# Reading a nanobody interface on a DUF4258 protein

An isoleucine in a loop near the target's amino terminus is touched by all three binding loops of the starting nanobody, CDR1, CDR2 and CDR3. The target is a bacterial DUF4258 domain-containing protein, and this site mixes hydrophobic surface with charged side chains. All structures and binding effects here are computed, and none has been tested experimentally.

Target sequence: MIKIRGLIWDDWNKEHIAKHGISVEEVEEVCHESYETVESYRKRILIEGKTRKGKALTIVLSPEDRDLQPYDNGIYYPITAFEREVEK

Starting nanobody: EVQLVESGGGLVQPGGSLTLSCAASGSITNPNLMAWYRQAPGKKRELVAGIFSNGRIWYMDSVKGRFTISRDNAKNSVYLQMNSLRAEDTAVYYCAATYFDRSRHRHQYWGQGTLVTVSS

The two are predicted to dock like this:
């Protein structure tokens, strides 16, 4: 399980997740409270978790900036996030 | 032009306290991360504490409960209150502001550093 120190937000990724009906607060809540690492591959980390209100999210994080420079360990950029339907 | 100026370093005995200050000048507003880093002799620079643009604060484990980072937006300044200092806290402390442009290219601005020595 990765450890998340913090997330980098800009207008692009805020607007991008907003198109999926997801707020910065919801992504922050999952990333700092309750998540599981689903996949970890070189340039992408996929996590899943639920907000306190039960909204199930999949969140895709990048550990690097556009110039392929790594952040400090534990700092990530949310590329996208989307809600998953939970089967009954 | 952005400039960062640290102050408050010095020599202190174990168990003592220091307050580091970092004043940012120029046109940078609300950077994605304002942080304190430190580098001890012979070691790699490490992130000590940071404040992200949404207000979230992070501390490295060894300083939790002893160090407090704070920010004064009106003065465009960041502070590090260091209590219960130990010999292993001896390092040059750097203030850094990190900004990401629309293409997600990282731009970092660094101060010159301020030396903290914890010694009997």
């Amino acid at each position: 399980m990765i450890k998340i120190r913090g997330l980098i937000w800009d207008d692009w990724n805020k607007e991008h997740i907003a198109k999926h009906g997801i707020s910065v607060e919801e992504v922050e809540e999952v990333c700092h409270e309750s998540y599981e690492t689903v996949e970890s591959y070189r340039k992408r980390i996929l996590i899943e978790g639920k907000t306190r209100k039960g909204k199930a999210l999949t969140i895709v994080l990048s550990p690097e900036d556009r110039d392929l420079q790594p952040y400090d360990n534990g700092i990530y950029y949310p590329i996208t996030a989307f809600e998953r339907e939970v089967e009954k | 032009e952005v400039q960062l100026v640290e102050s408050g370093g010095g020599l202190v005995q174990p168990g003592g306290s220091l307050t580091l200050s970092c004043a940012a000048s120029g046109s940078i507003t609300n950077p994605n991360l304002m942080a304190w880093y430190r580098q001890a002799p012979g070691k790699k620079r490490e992130l000590v504490a940071g404040i992200f643009s949404n207000g979230r604060i992070w501390y490295m484990d060894s300083v939790k409960g002893r160090f407090t980072i704070s920010r004064d937006n009106a003065k465009n300044s960041v502070y590090l209150q260091m209590n219960s200092l130990r010999a292993e806290d001896t390092a040059v402390y750097y203030c850094a502001a990190t900004y990401f442009d629309r293409s997600r290219h990282r731009h970092q601005y660094w101060g010159q550093g301020t030396l903290v020595t914890v010694s009997s």

Numbering runs sequentially along each chain and follows no antibody scheme. The isoleucine is target Ile8, met by the binder's Asn32, Phe52 and Phe100. CDR2 also reaches target Glu28 and His32, both helical, while CDR3 lies along the target loop around Asp65. Each trial modifies the best design so far, the incumbent, and is compared with it.

## CDR2 between helix and loop

Trial 1 makes R56T, which ranks far below the incumbent for predicted binding. The binder's Arg56 forms a salt bridge with target Glu28, and both packs against and hydrogen-bonds to target His32. Threonine is neutral and probably too short to do the same, though the variant cannot be placed reliably on the target.

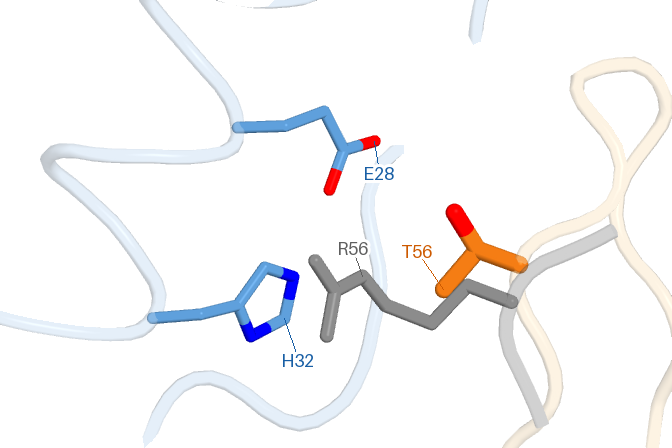
R56T beside target Glu28 and His32, with the old side chain in gray, the new one in orange and target residues in blue. The close-ups each come from a single predicted structure, whose polar contacts are dashed; the description keeps to bonds found in a majority of the models.

In trial 2, N54T is predicted to perform about on par with the incumbent. Binder position 54 gives up a hydrogen bond to target Glu28 and instead rests against target Trp9. A polar contact seems to be traded for packing of similar worth, and Asn54 stays.

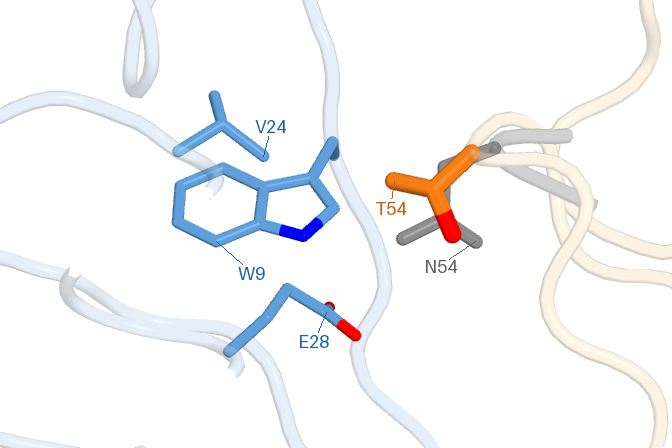
N54T with target Trp9, Val24 and Glu28.

F52I, in trial 3, appears strongly detrimental to modeled binding. The binder's Phe52 lies against target Gly6, Ile8 and Ile75. Glycine leaves its backbone accessible to a flat ring, which a branched isoleucine may mimic poorly. The variant yields no dependable binding geometry.

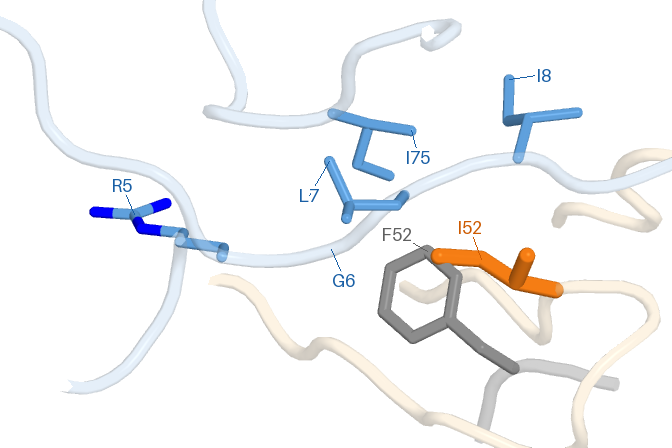
F52I beside target Gly6, Ile8 and Ile75.

## CDR3 along the Asp65 loop

Trial 4 makes R106K, which ranks about level with the incumbent for predicted binding. The binder's Arg106 forms a salt bridge with target Asp65, packs against it and hydrogen-bonds to the backbone of target Pro70. Lysine only grazes target Pro70 and Asp72, so the contacts do not explain the tie, although retaining a positive charge may help. Arg106 is kept.

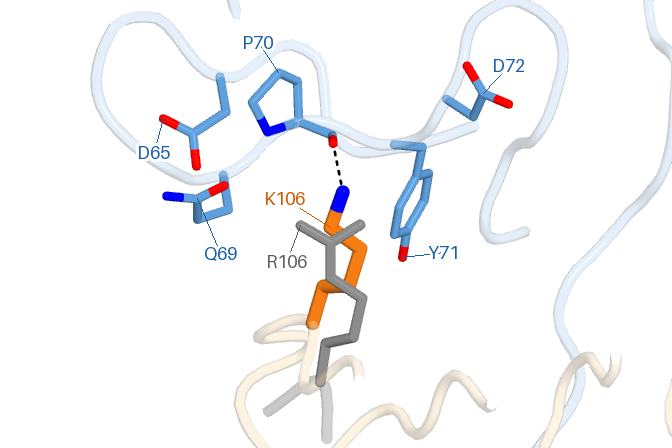
R106K with target Asp65, Pro70 and Asp72.

In trial 5, S103I is predicted to perform worse than the incumbent. The binder's Ser103 hydrogen-bonds to target Arg66 through its backbone, which isoleucine could do in principle. The bulkier, branched side chain might disturb the loop's shape, but the variant's placement is too uncertain to tell.

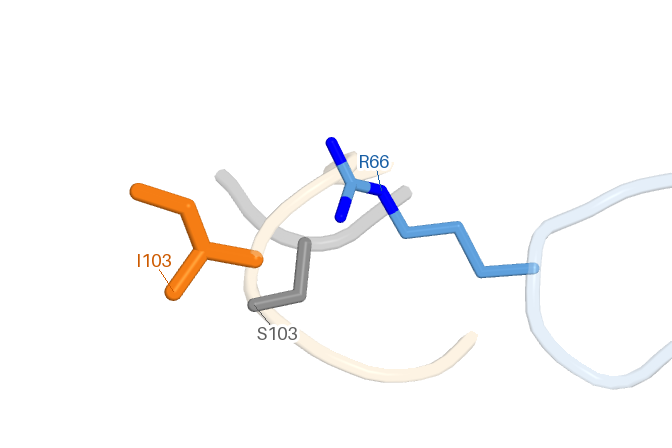
S103I beside target Arg66.

R104L, in trial 6, appears detrimental to computed binding. The binder's Arg104 packs against target Tyr77 and shares a backbone hydrogen bond with target Arg66, despite their like charges. Leucine would remove that repulsion, yet gives no reliable complex, suggesting that arginine contributes more than it costs.

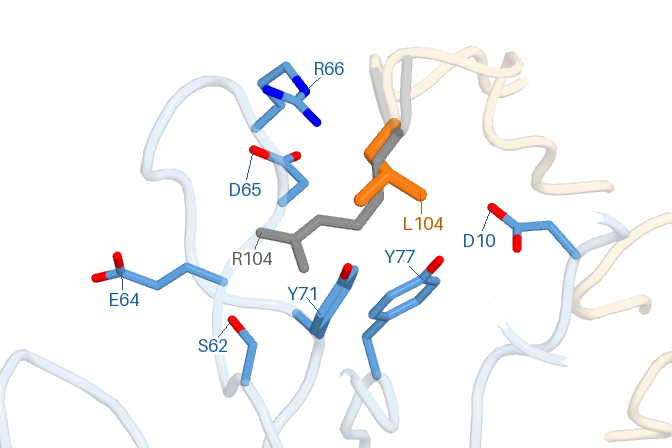
R104L among target Asp10, Arg66 and Tyr77.

## Around Ile8 and Tyr71

Trial 7 combines F52Y+H105N and ranks far below the incumbent for predicted binding. Tyrosine adds a hydroxyl to the ring facing target Ile8 and Ile75. Asparagine replaces a CDR3 histidine that touches target Arg66 and hydrogen-bonds to target Asp67. The new arrangement is unresolved, and the loss cannot be assigned to either substitution.

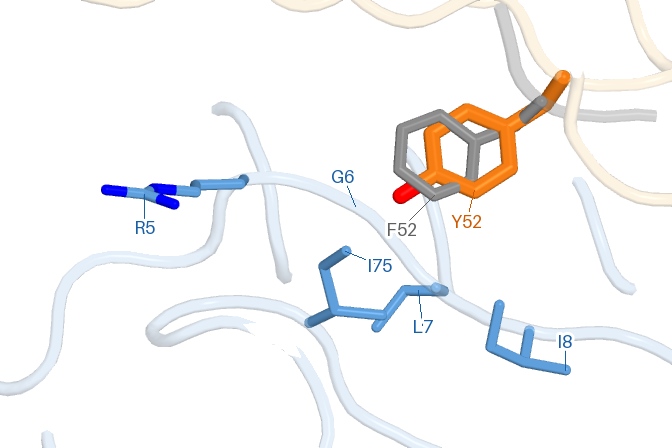
F52Y, laid onto the earlier design's pose, near target Gly6, Ile8 and Ile75.

In trial 8, N54T+Y99R is expected to perform much like the incumbent. The binder's Thr54 packs against target Glu28 in place of asparagine's hydrogen bond, while CDR3 position 99 makes no consistent contact before or after. Elsewhere, binder Arg106 gains a hydrogen bond to the backbone of target Gln69, and binder Phe52 loses touch with target Ile8. These shifts may cancel, and neither substitution is kept.

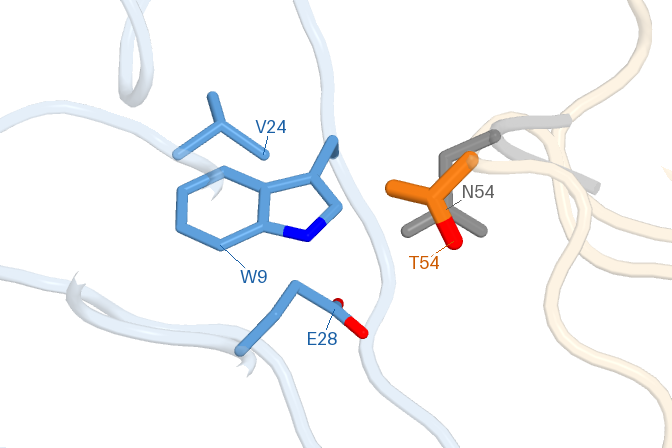
N54T near target Trp9, Val24 and Glu28.

F52L, in trial 9, appears highly damaging to modeled binding. No trustworthy complex replaces the one in which phenylalanine covers target Gly6, Ile8 and Ile75. Leucine and isoleucine are both hydrophobic, so their shared result suggests that this surface also selects for shape.

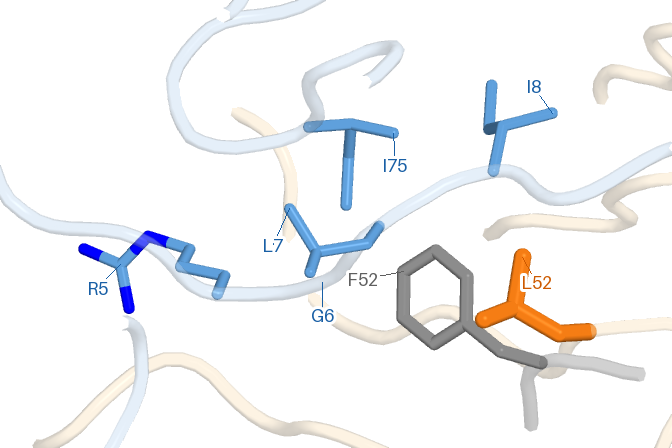
F52L with target Gly6, Ile8 and Ile75.

Trial 10 makes R106S, which ranks below the incumbent for predicted binding. Serine cannot reproduce the salt bridge to target Asp65, and the variant's position is uncertain. Since lysine is tolerated, length, positive charge or both probably matter here.

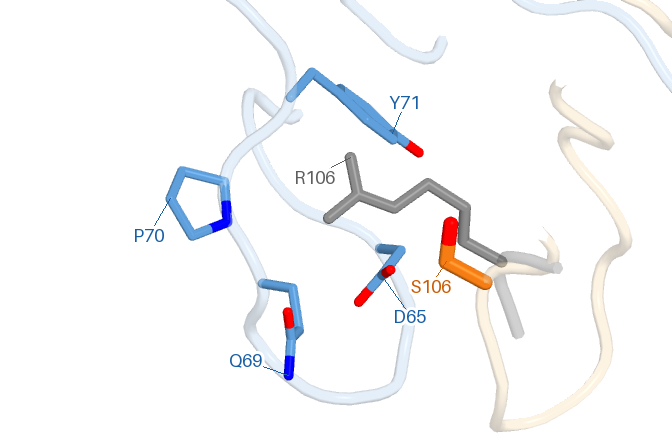
R106S, laid onto the earlier design's pose, beside target Asp65, Gln69, Pro70 and Tyr71.

In trial 11, F100I is predicted to perform better than the incumbent. In CDR3, Phe100 packs against target Ile8 and Tyr71, whereas Ile100 keeps only the Ile8 contact. A smaller hydrophobic side chain may fit more comfortably, though the contacts alone do not explain the gain. F100I is carried forward.

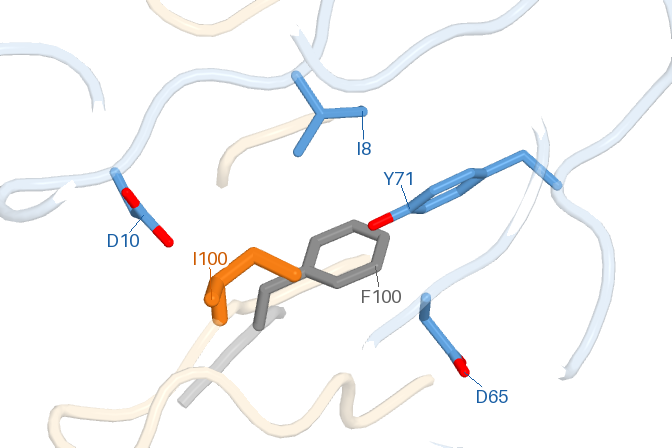
F100I among target Ile8, Asp10, Asp65 and Tyr71.

## The Trp12 and His32 flanks

R104W+R106K, in trial 12, appears severely detrimental to computed binding. In the new incumbent, binder Arg104 packs against target Trp12 and Arg66, and binder Arg106 hydrogen-bonds to the backbone of target Pro70. The variant has no well-defined placement. The earlier tolerance of R106K casts suspicion on the bulky, neutral tryptophan, but this trial does not isolate it.

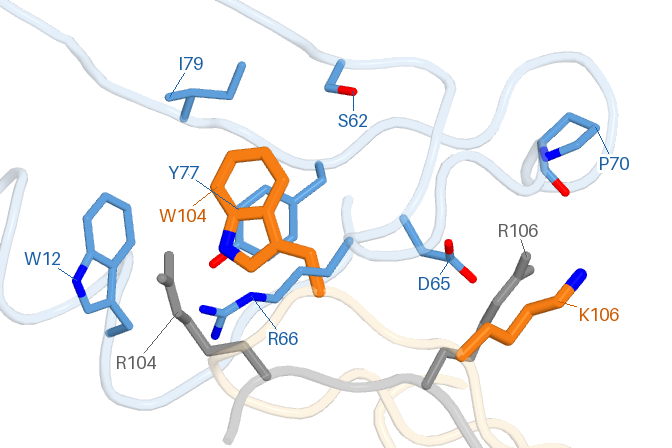
R104W+R106K, laid onto the earlier design's pose, with target Trp12, Asp65, Arg66 and Pro70.

Trial 13 combines L33G+R56Y and ranks far below the incumbent for predicted binding. Leu33 in CDR1 only brushes target Ile75, though glycine could loosen the binder's loop. Tyrosine at binder position 56 cannot keep the salt bridge to target Glu28. Either change could matter, and the modeled complex is too doubtful to show new contacts.

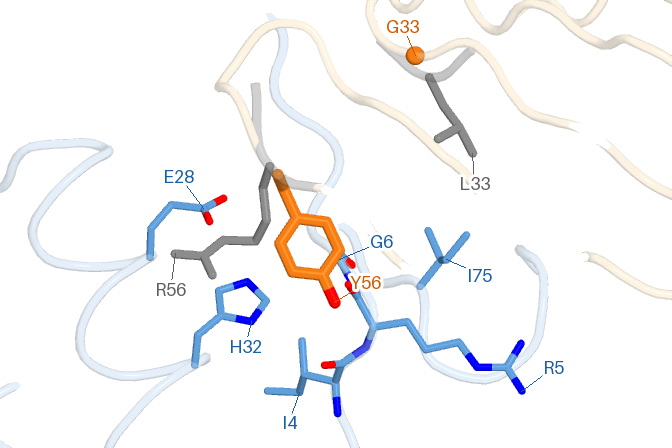
L33G+R56Y, laid onto the earlier design's pose, near target Glu28, His32 and Ile75.

In trial 14, S53W+R56H is predicted to outperform the incumbent. In CDR2, Ser53 scarcely reaches target Trp9, whereas Trp53 lays its broad ring against target Trp9 and Lys14. Binder His56 gives up the salt bridge to target Glu28 and the hydrogen bond to target His32, but still packs against His32 and hydrogen-bonds to the backbone of target Arg5. That salt bridge therefore seems dispensable in this setting.

Meanwhile, binder Arg104 gains a salt bridge to target Asp10 and a hydrogen bond to target Tyr77. The credit belongs to the pair of substitutions, and both are carried forward alongside F100I.

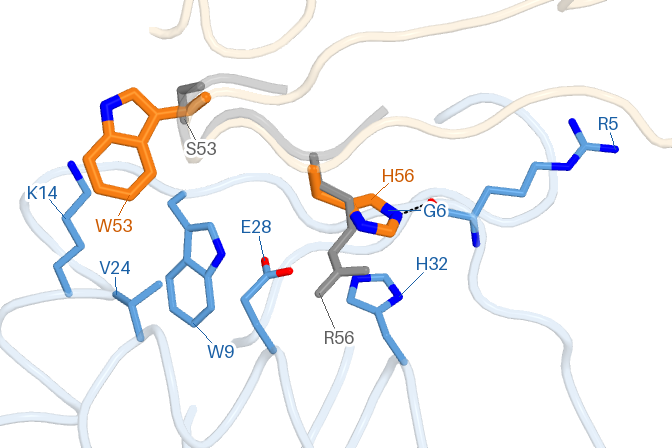
S53W+R56H with target Arg5, Trp9, Lys14, Glu28 and His32.

## The aspartates facing CDR3

R106S, in trial 15, appears strongly detrimental to modeled binding. The binder's Arg106 now forms a salt bridge with target Asp65, packs against target Asp65 and Tyr71, and hydrogen-bonds to the target backbone at Gln69 and Pro70. Serine retains only the packing against Asp65. Binder Arg104 also loses its bonds to target Asp10 and Tyr77, suggesting that one arginine helps position the other.

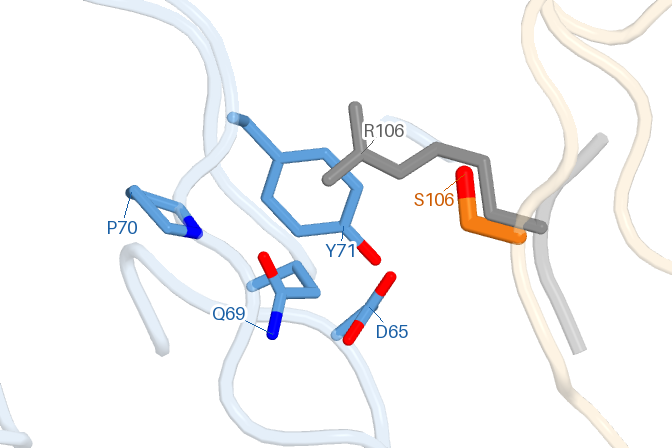
R106S beside target Asp65, Gln69, Pro70 and Tyr71.

Trial 16 combines H56F+R104H and ranks below the incumbent for predicted binding. Binder Phe56 still touches target His32, but its ring cannot hydrogen-bond to the target backbone. Binder His104 packs against target Trp12 and Arg66 while losing the bonds to target Asp10 and Tyr77. Among other shifts, binder Asn54 loses its hydrogen bond to target Glu28. Packing alone apparently does not replace these polar contacts, though each substitution's share is unknown.

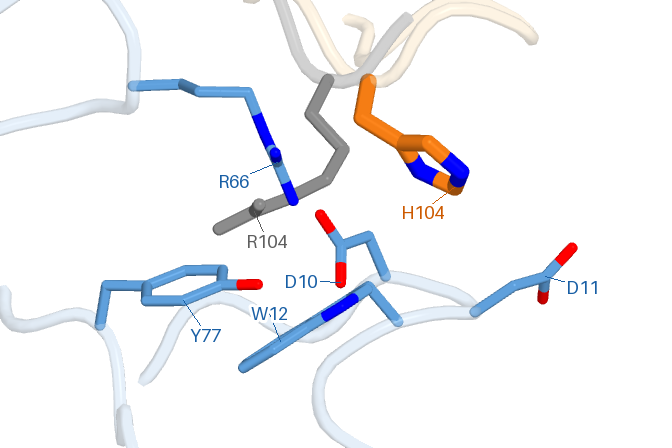
R104H among target Asp10, Trp12, Arg66 and Tyr77.

## CDR2 over Gly6 and Glu28

In trial 17, F52Y is predicted to perform far worse than the incumbent. The binder's Phe52 here covers target Arg5, Gly6, Ile8 and Ile75, while the tyrosine variant finds no convincing placement. A single hydroxyl is the only difference, so the site probably lacks either room or a hydrogen-bond partner for it.

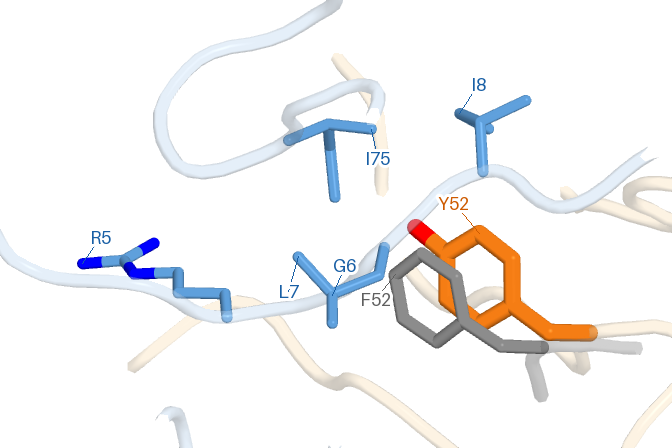
F52Y with target Arg5, Gly6, Ile8 and Ile75.

F52I, in trial 18, again appears very harmful to computed binding. With the ring gone from that same patch, the complex cannot be modeled with confidence. The substitutions accepted elsewhere do not seem to relieve the dependence on phenylalanine.

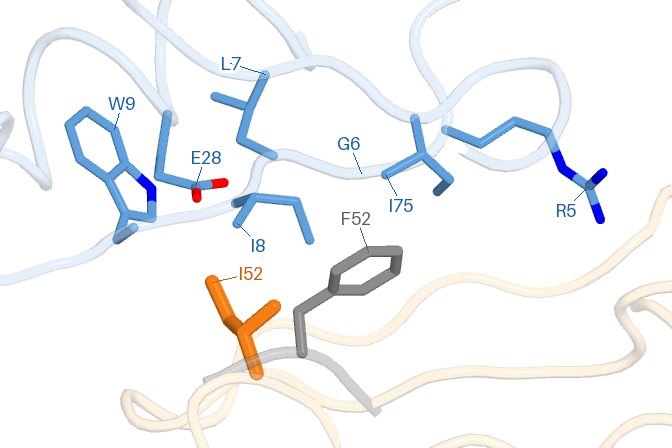
F52I near target Arg5, Gly6, Ile8 and Ile75.

Trial 19 makes N54T, which ranks above the incumbent for predicted binding. Asparagine and threonine both hydrogen-bond to target Glu28 and pack against it, so the contacts do not explain the gain. In the earlier ties, however, threonine lacks that hydrogen bond. Its new binder neighbors, Trp53 and His56, may help orient its hydroxyl, and N54T is kept.

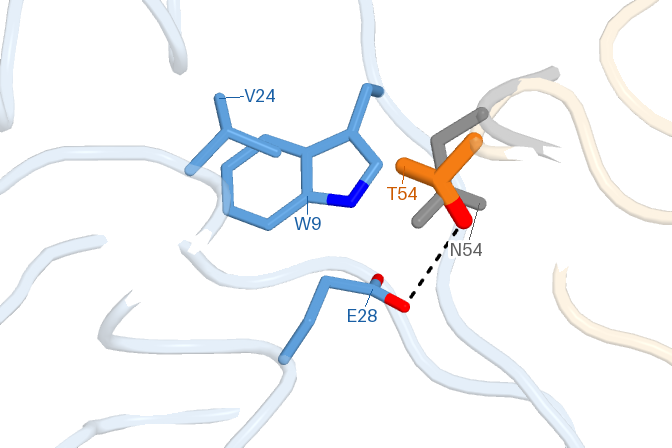
N54T beside target Trp9, Val24 and Glu28.

## The interface as a whole

The best design carries S53W+N54T+R56H+F100I and ranks far above the starting nanobody for predicted binding, with a confidently modeled interface.

Final nanobody: EVQLVESGGGLVQPGGSLTLSCAASGSITNPNLMAWYRQAPGKKRELVAGIFWTGHIWYMDSVKGRFTISRDNAKNSVYLQMNSLRAEDTAVYYCAATYIDRSRHRHQYWGQGTLVTVSS

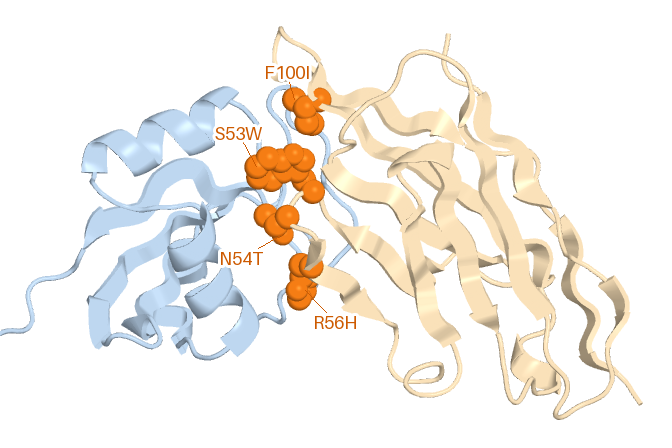
The whole final complex, with the target in pale blue, the binder in pale orange and side chains that differ from the start as orange spheres.

In CDR2, the predictions favor phenylalanine at position 52, lying over target Arg5, Gly6 and Ile75. Beside it, they favor the pairing of a large aromatic Trp53, against target Trp9 and Lys14, with a His56 that both packs and hydrogen-bonds. In that setting, a small polar Thr54 suits target Glu28. The binder's Asn32, Tyr37 and Trp58 also make contacts, but their preferences are untested.

In CDR3, the predictions favor a compact hydrophobic Ile100 against target Ile8, a small Ser103 beside target Arg66, and arginines at 104 and 106 to reach target Asp10 and Asp65. They argue against aliphatic side chains or an added hydroxyl at binder position 52, threonine at 56, isoleucine at 103, and any of the tested replacements that remove the long, positively charged side chain at 104 or 106.